User: The target is a nuclear transport factor 2 family protein from Actinoplanes.

Target sequence: MSELASRLVRVLDEKRYDAMASVFTEDAVVATPTGEARGLAALVEKAQTNRPDGVMTQSFLTNQLITVDGATATIDANLLVVFIREGGSSNLFGERYHLTAVRTAHGWRISRVGGTPLWEAPVPDLKRLVP

Starting nanobody, numbered sequentially: EVQLVESGGGLVQPGGSLRLSCAASGGTFGVNLMGWFRQAPGKEREFVAAIYFLSRITAYADSVKGRFTISADNSKNTAYLQMNSLKPEDTAVYYCAKIYTEEKKDWGQGTLVTVSS

A model of the two together, with the target as the first chain:
């Protein structure tokens, strides 16, 4: 279960959208303060919109509280994202993640991602060291 | 409690453009997520666009993607909605909001946008 949550943030940070099916169910939902996106295609589009060319992210998912009940599990965790932008304007973004996972024939997959944004802060002069 | 002041509404011909502004004052610490909703006569208020001021994470309703652009000026604590290629169906009262959760928002008083020839 902890590895599944780690894969979630890794595929997003590395922009491995082709690997999204190994993390999510086909009908997975992302819930946001502005509404829901449903299905892998919608999730990929949303992830791409938030990570355009010139934006790199590094995510840290910590303090996981995991509850398993049969074929369903929940993961509550702290998420810290470093947004790294070419030309400046980098920032930190802090939120609480609320994940639901289900057991499938191919292992556990995330069926729902919810987030509660808590804070953000600028990081002036952050330098990107890799392309 | 935050106070939100919208401006920039008006009458415009189809195909035209308008830029809405929403200045916020009196906020608290926390994530600064602001957006726009609209309400046409006889319809429910619907989401238009939102932006996190620092992370620049944005969201748009499908009906406005490619035509509307949301932006923010952190130094003025102001969100902007650039509305291009306006259509008669964009006619509505546009409300600025500071969004805390799906169910908790602070609202502005609204600004009317009318798109007609």
């Amino acid at each position: 279960m902890s590895e599944l949550a780690s894969r979630l943030v890794r595929v997003l940070d590395e922009k491995r959208y082709d690997a999204m099916a190994s993390v999510f169910t086909e009908d997975a939902v992302v819930a946001t303060p502005t509404g829901e996106a449903r299905g892998l295609a919608a999730l990929v589009e949303k992830a791409q919109t938030n990570r355009p060319d010139g934006v790199m992210t590094q995510s840290f998912l910590t303090n996981q509280l995991i509850t398993v009940d049969g074929a369903t599990a929940t993961i509550d965790a702290n998420l810290l994202v470093v947004f790294i932008r070419e030309g400046g304007s980098s920032n930190l973004f802090g939120e609480r993640y609320h994940l639901t996972a289900v057991r499938t024939a191919h292992g556990w997959r995330i069926s729902r991602v919810g987030g509660t944004p808590l804070w953000e802060a600028p990081v002036p002069d952050l330098k990107r060291l890799v392309p | 409690e935050v106070q939100l002041v919208e401006s920039g509404g008006g009458l415009v011909q189809p195909g035209g453009s308008l830029r809405l502004s929403c200045a916020a004052s009196g906020g608290t610490f926390g994530v600064n997520l602001m957006g726009w909703f609209r309400q046409a006569p006889g319809k429910e208020r619907e989401f238009v666009a939102a932006i996190y001021f620092l992370s620049r994470i944005t969201a748009y309703a499908d009906s406005v993607k490619g035509r509307f652009t949301i932006s923010a000026d952190n130094s003025k604590n102001t969100a902007y909605l650039q509305m291009n290629s306006l259509k008669p169906e964009d006619t509505a009262v546009y409300y600025c909001a500071k969004i805390y959760t799906e169910e908790k928002k602070d609202w502005g008083q609204g600004t009317l946008v009318t798109v007609s020839s």

Model: All structures and binding outcomes here are predictions, with no measured affinities behind them.

User: Step 1 is G30K/I57L/I99L. The binder's Gly30 grazes the target's Leu118 and Trp119, Ile57 rests on Asn50, Phe83 and Phe93, and Ile99 meets Pro33. What happens?

Model: The trio is predicted to diminish binding, so the start remains the incumbent. No reliable pose emerges, and no single mutation can be blamed.

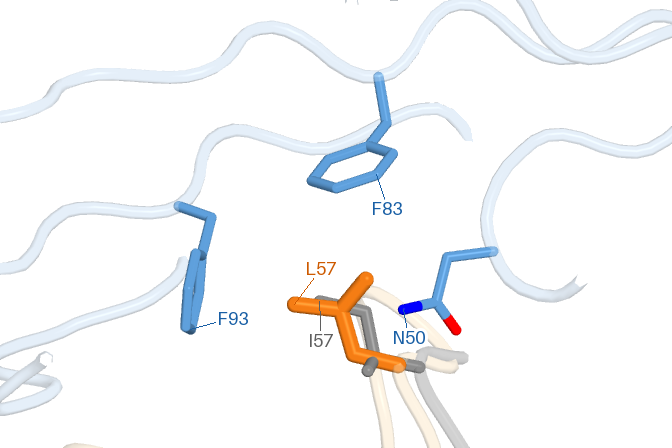
I57L near the target's Asn50, Phe83 and Phe93, with old side chains gray, new ones orange and target residues blue. Each close-up shows one of several predicted models, with close polar atoms joined by dashes; some don't hold up in repeat predictions, and the text doesn't count them.

User: Step 2 is L54R/T58I, in CDR2. Leu54 lies against the target's Asn91 and Glu120 through Pro122, while Thr58 skims Thr49 and Asn50.

Model: This pair is predicted to boost binding and becomes the incumbent. Arg54 makes backbone hydrogen bonds with Asn91 and Glu120, and Ile58 makes one with Asn50. The binder's Tyr52 and Ser55 also gain contact with Glu120. A positive side chain plausibly suits that acidic residue, though either mutation could be responsible.

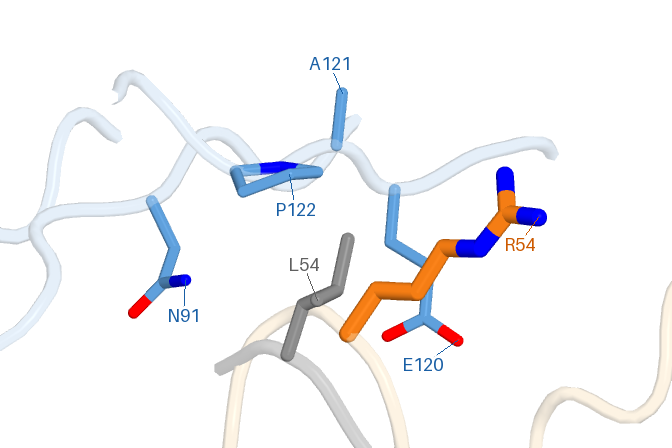
L54R beside the target's Asn91, Glu120, Ala121 and Pro122.

User: Step 3 is M34R, in CDR1. Met34 has no lasting contact with the target.

Model: It is predicted to boost binding and is carried forward. Arg34 has no lasting contact either, although the binder's Arg54 now leans on the target's Ala121. The contacts hardly explain the gain, which may be indirect.

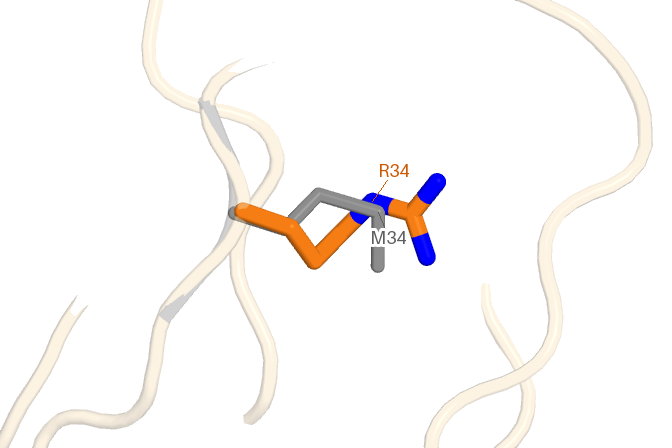
M34R, with no target residue close enough to draw.

User: Step 4 is F53H/S55V/I58T. Phe53 brushes the target's Glu120, Ser55 touches Phe93 and hydrogen-bonds with Arg85 and Glu120, and Ile58 bonds with Asn50.

Model: These are predicted to diminish binding sharply, leaving no credible pose. Valine lacks serine's hydroxyl, which may matter beside Glu120, but its effect is not isolated.

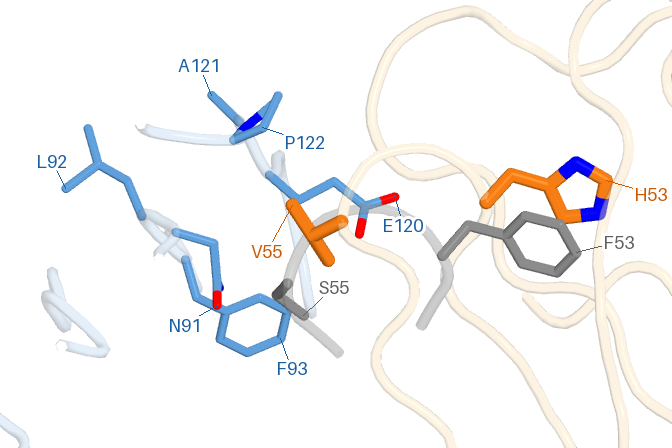
S55V and F53H near the target's Asn91, Phe93 and Glu120.

User: Step 5 is G30R/R54S/I57Y. Gly30 grazes the target's Glu120, Arg54 engages Asn91, Glu120 and Ala121, and Ile57 sits on Phe83 and Phe93.

Model: The set is predicted to diminish binding greatly, and the binder cannot be placed with confidence. Shortening residue 54 or crowding the target's phenylalanines could each contribute.

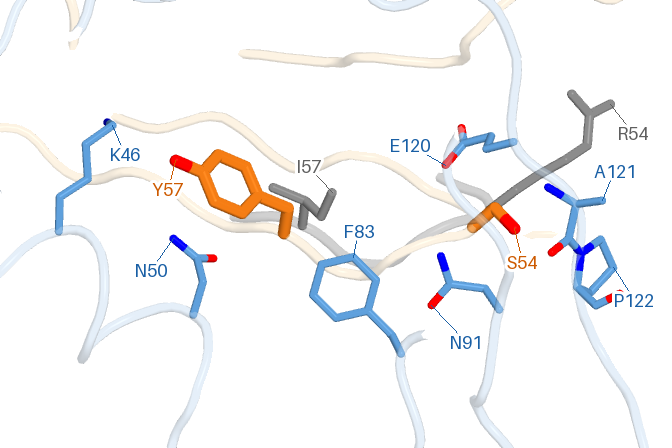
R54S and I57Y near the target's Phe83, Asn91 and Glu120.

User: Step 6 is R54I/S55N, changing two neighbors that both hydrogen-bond with the target's Glu120.

Model: Together they are predicted to diminish binding. Both keep backbone bonds with Glu120, and Asn55 bonds with Asn91, but serine's additional bond to Glu120 disappears. The binder also loses Tyr52's contact with Glu120, Ile57's with Phe93 and Ile58's bond with Asn50. The loop may sit less well overall.

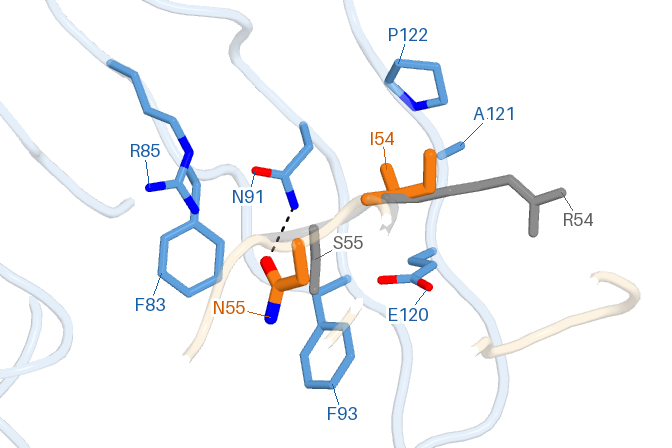
S55N and R54I near the target's Arg85, Asn91 and Glu120.

User: Step 7 is F53L alone. Phe53 only brushes the target's Glu120.

Model: Predicted binding is essentially unchanged, and the incumbent stays. Leu53 is just as peripheral, suggesting the ring contributes little.

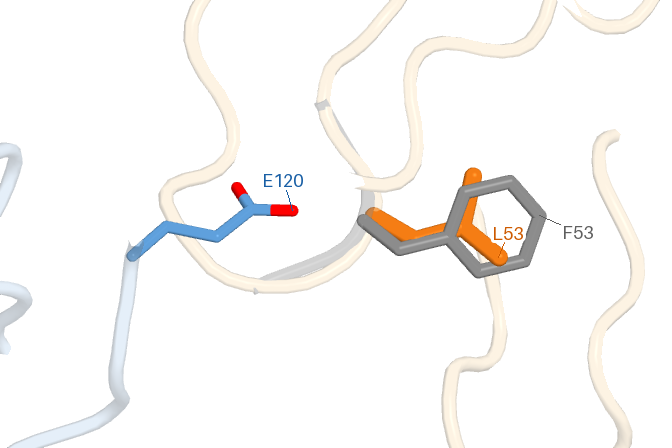
F53L beside the target's Glu120.

User: Step 8 is Y52S/R54K. Tyr52 lies against the target's Phe93, Pro117 and Glu120, and Arg54 engages Asn91, Glu120 and Ala121.

Model: The pair is predicted to diminish binding severely, with no dependable pose. Lysine preserves the charge, so losing tyrosine's broad ring is a plausible cause, though arginine's shape may matter too.

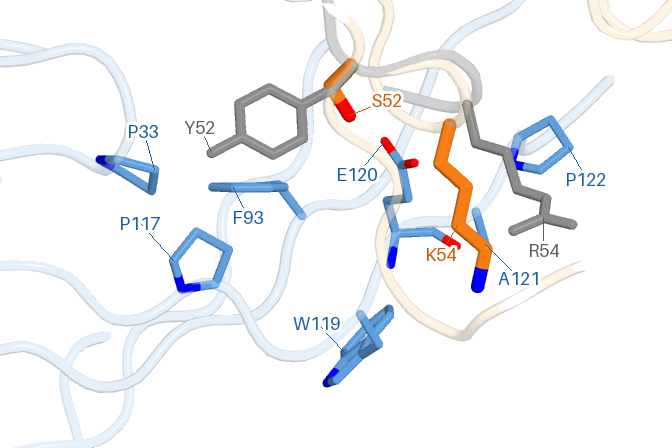
R54K and Y52S, overlaid on the earlier pose, near the target's Phe93, Pro117 and Glu120.

User: Step 9 is I57N. Ile57 contacts the target's Phe83 and Phe93.

Model: This mutation alone is predicted to diminish binding greatly. Asn57 hydrogen-bonds with Arg85 but leaves both rings. The binder's Asn32 and Arg54 lose bonds with Glu120 and Asn91 respectively, and Tyr52 leaves Pro117. One polar bond apparently cannot replace hydrophobic packing here.

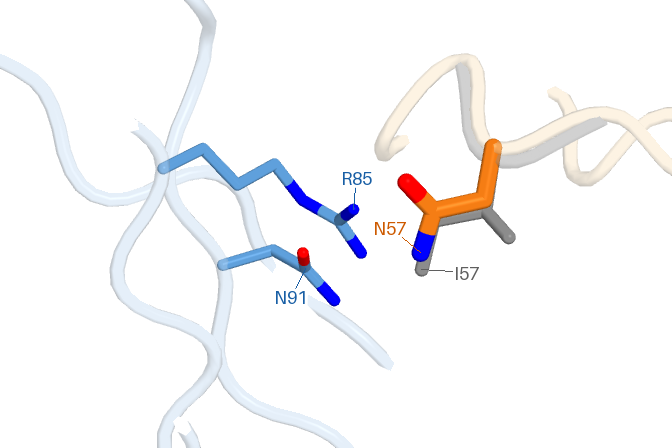
I57N near the target's Arg85 and Asn91, with the old binder overlaid on the new pose.

User: Step 10 is A59I. Ala59 lightly touches the target's Thr34 and Lys46.

Model: The swap is predicted to diminish binding substantially. Ile59 still only skims Thr34. The binder's Asn32, Tyr52 and Arg54 lose the same contacts as in step 9, while CDR3 picks up the target's Ala31 and Thr116. The extra bulk may shift the whole binder.

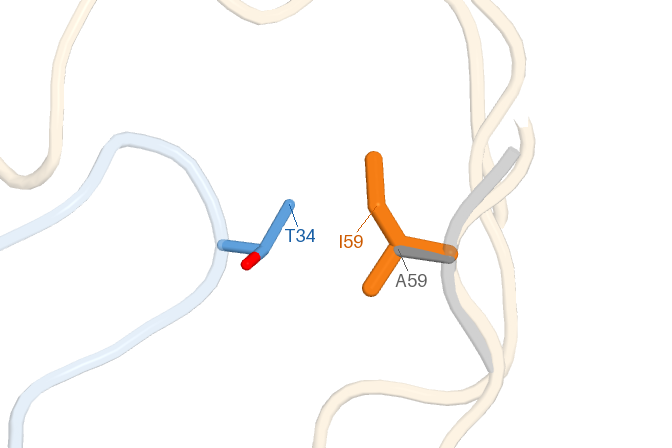
A59I near the target's Thr34, with the old binder overlaid on the new pose.

User: Step 11 is Y52F, removing the hydroxyl from the ring that meets the target's Phe93, Pro117 and Glu120.

Model: That is predicted to diminish binding sharply. Phe52 keeps all three contacts, yet the binder's Asn32 loses its bond with Glu120, and Arg54 lets go of Asn91 and Ala121. The hydroxyl may help organize the loops, although the contacts do not show how.

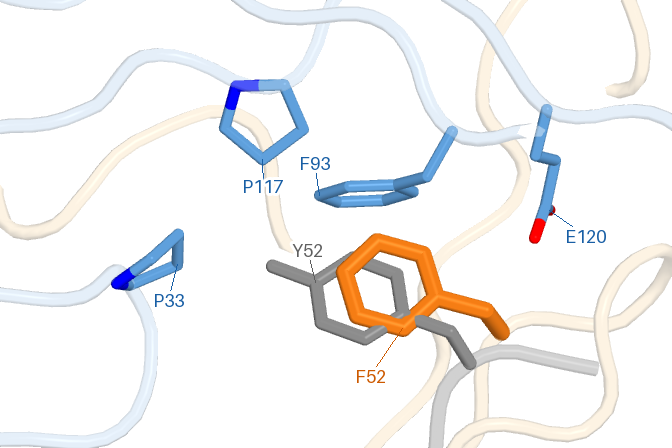
Y52F among the target's Pro33, Phe93, Pro117 and Glu120.

User: Step 12 is Y52K/R54K/I57A. Tyr52 and Ile57 share the target's Phe93, and Arg54 lies along Glu120.

Model: The combination is predicted to diminish binding heavily, and no convincing pose remains. Stripping two hydrophobic partners from Phe93 is a likely reason, consistent with the single mutations at 52 and 57.

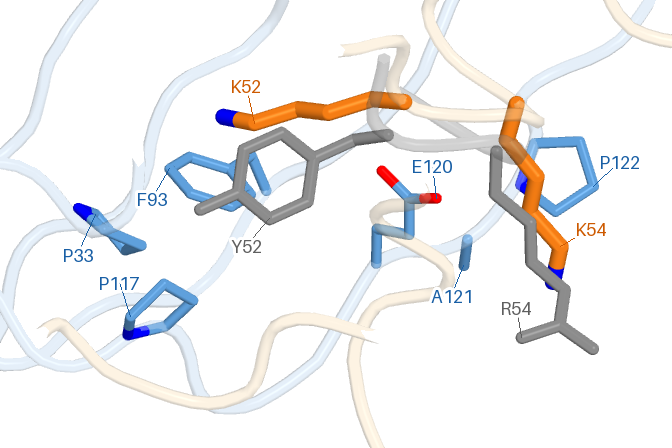
R54K and Y52K near the target's Phe93, Pro117 and Glu120.

User: Step 13 is G30K/R54M/I57N. Gly30 and Arg54 adjoin the target's Glu120, and Ile57 meets Phe83 and Phe93.

Model: With no trustworthy pose, this variant is predicted to diminish binding greatly. I57N was costly alone, so little can be inferred about the other two.

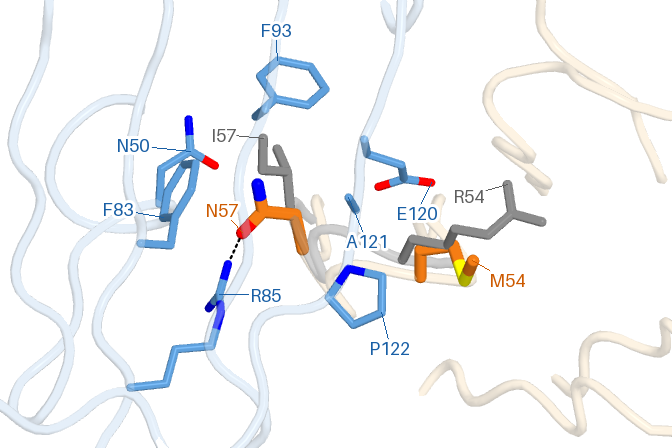
R54M and I57N near the target's Phe83, Phe93 and Glu120.

User: Step 14 is L33Y/S55G/I58F. Leu33 rests on the target's Pro33, Ser55 bonds with Arg85 and Glu120, and Ile58 with Asn50.

Model: These three are predicted to diminish binding severely, and the pose becomes uncertain. The larger rings might not fit, or glycine might loosen CDR2; the effects cannot be separated.

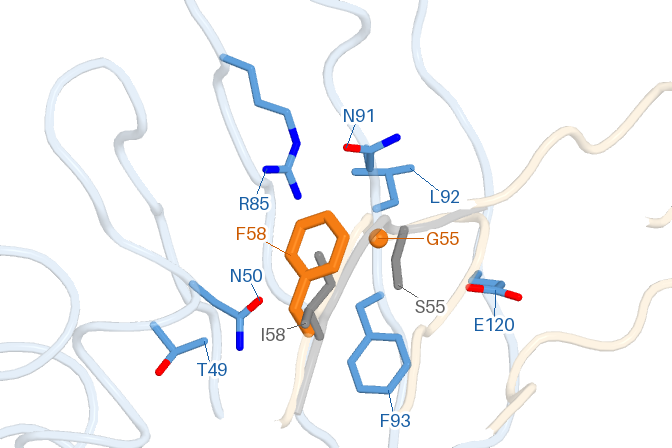
S55G and I58F, overlaid on the earlier pose, near the target's Asn50, Arg85 and Glu120.

User: Step 15 is F53L/R56N/E102R. Phe53 brushes the target's Glu120, Arg56 skims Asn50, Arg85 and Asn91, and Glu102 in CDR3 contacts Pro33.

Model: The trio is predicted to boost binding, making a new incumbent. Arg102 lies against the target's Gly35 and Glu36, forming a salt bridge with the latter. Asn56 removes a positive charge near Arg85, and Leu53 stays peripheral. Since F53L alone was neutral, better charge matching probably explains the gain, though neither charge change is isolated.

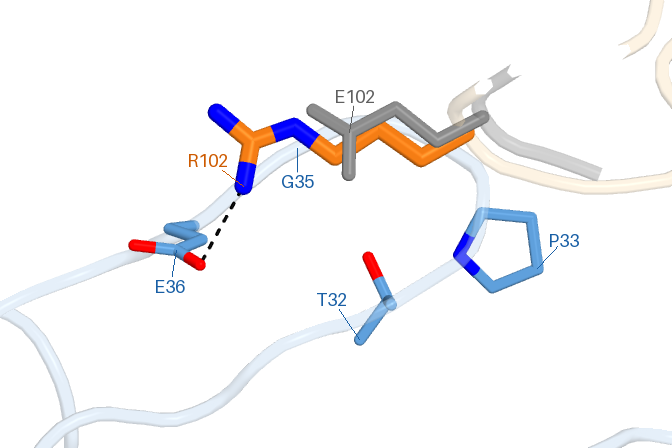
E102R beside the target's Thr32, Pro33, Gly35 and Glu36.

User: Step 16 is N32R/T101L. Asn32 has a backbone hydrogen bond with the target's Glu120, and Thr101 grazes Pro33.

Model: This pair is predicted to diminish binding greatly. Arg32 keeps that bond and Leu101 makes only glancing contacts, but the binder's Val31 loses its contact with Glu120 and Arg54 its bond there. The longer side chains may disturb the fit, so adding positive charge near Glu120 is no guarantee.

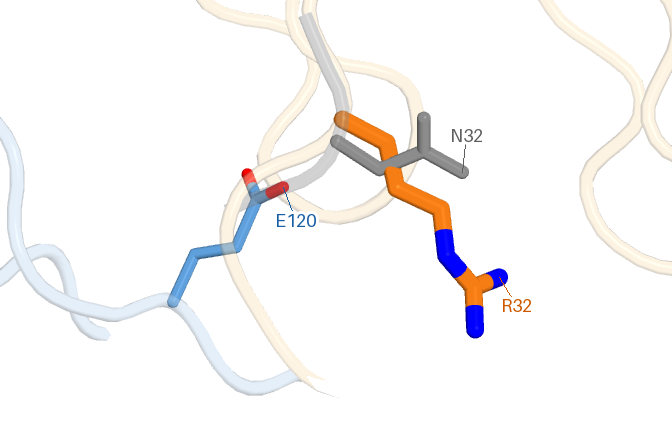
N32R beside the target's Glu120.

User: Step 17 is G30Y/N32T/A50P. Gly30 skims the target's Leu118 through Glu120, Asn32 bonds with Glu120, and Ala50 grazes Thr34.

Model: The set is predicted to diminish binding sharply, with no reliable pose. Proline could distort the strand leading into CDR2, but the CDR1 mutations may also contribute.

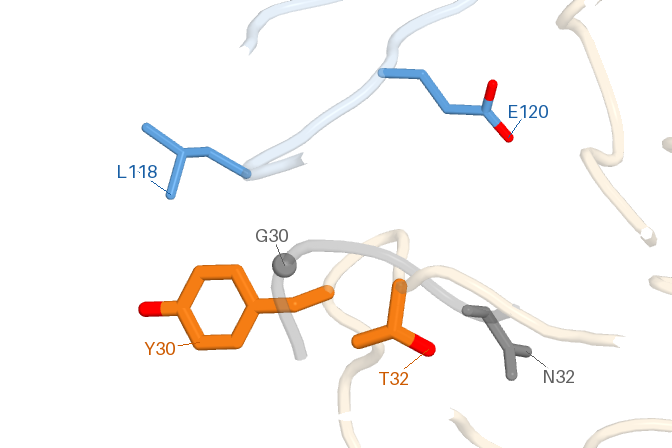
G30Y and N32T near the target's Leu118 and Glu120.

User: Which design is best overall, and what does this target want?

Model: The step 15 incumbent carries M34R/F53L/L54R/R56N/T58I/E102R. It has a confidently modelled interface and is predicted to bind far better than the start.

Final sequence: EVQLVESGGGLVQPGGSLRLSCAASGGTFGVNLRGWFRQAPGKEREFVAAIYLRSNIIAYADSVKGRFTISADNSKNTAYLQMNSLKPEDTAVYYCAKIYTREKKDWGQGTLVTVSS

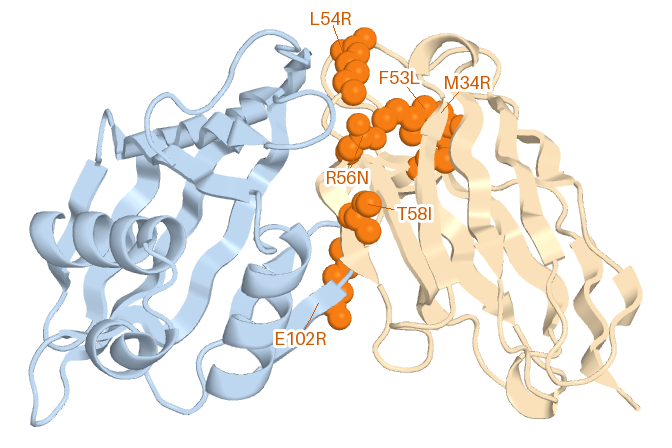
The final complex, with the target pale blue, the binder pale orange and mutated side chains as orange spheres.

The predictions favor a hydrophobic core: the binder's Ile57 on the target's Phe83 and Phe93, and Tyr52, hydroxyl included, on Phe93 and Pro117. The binder's Val31 covers Pro117 through Glu120, Leu33 and Ile99 meet Pro33, and Phe47 meets Thr34, though none of these is tested alone.

Around that core, they favor hydrogen bonds from the binder's Asn32, Arg54 and Ser55 to the target's Glu120, and from Ile58 to Asn50. Charges are best matched, with the binder's Arg102 facing Glu36, Lys65 facing Glu45 and a neutral residue 56 near Arg85. Binder position 53 tolerates leucine, and arginine at 34 is favored for unclear reasons.

The clearest things to avoid in the binder are losing Tyr52's hydroxyl, putting a polar residue like asparagine at 57, and adding bulk at 59.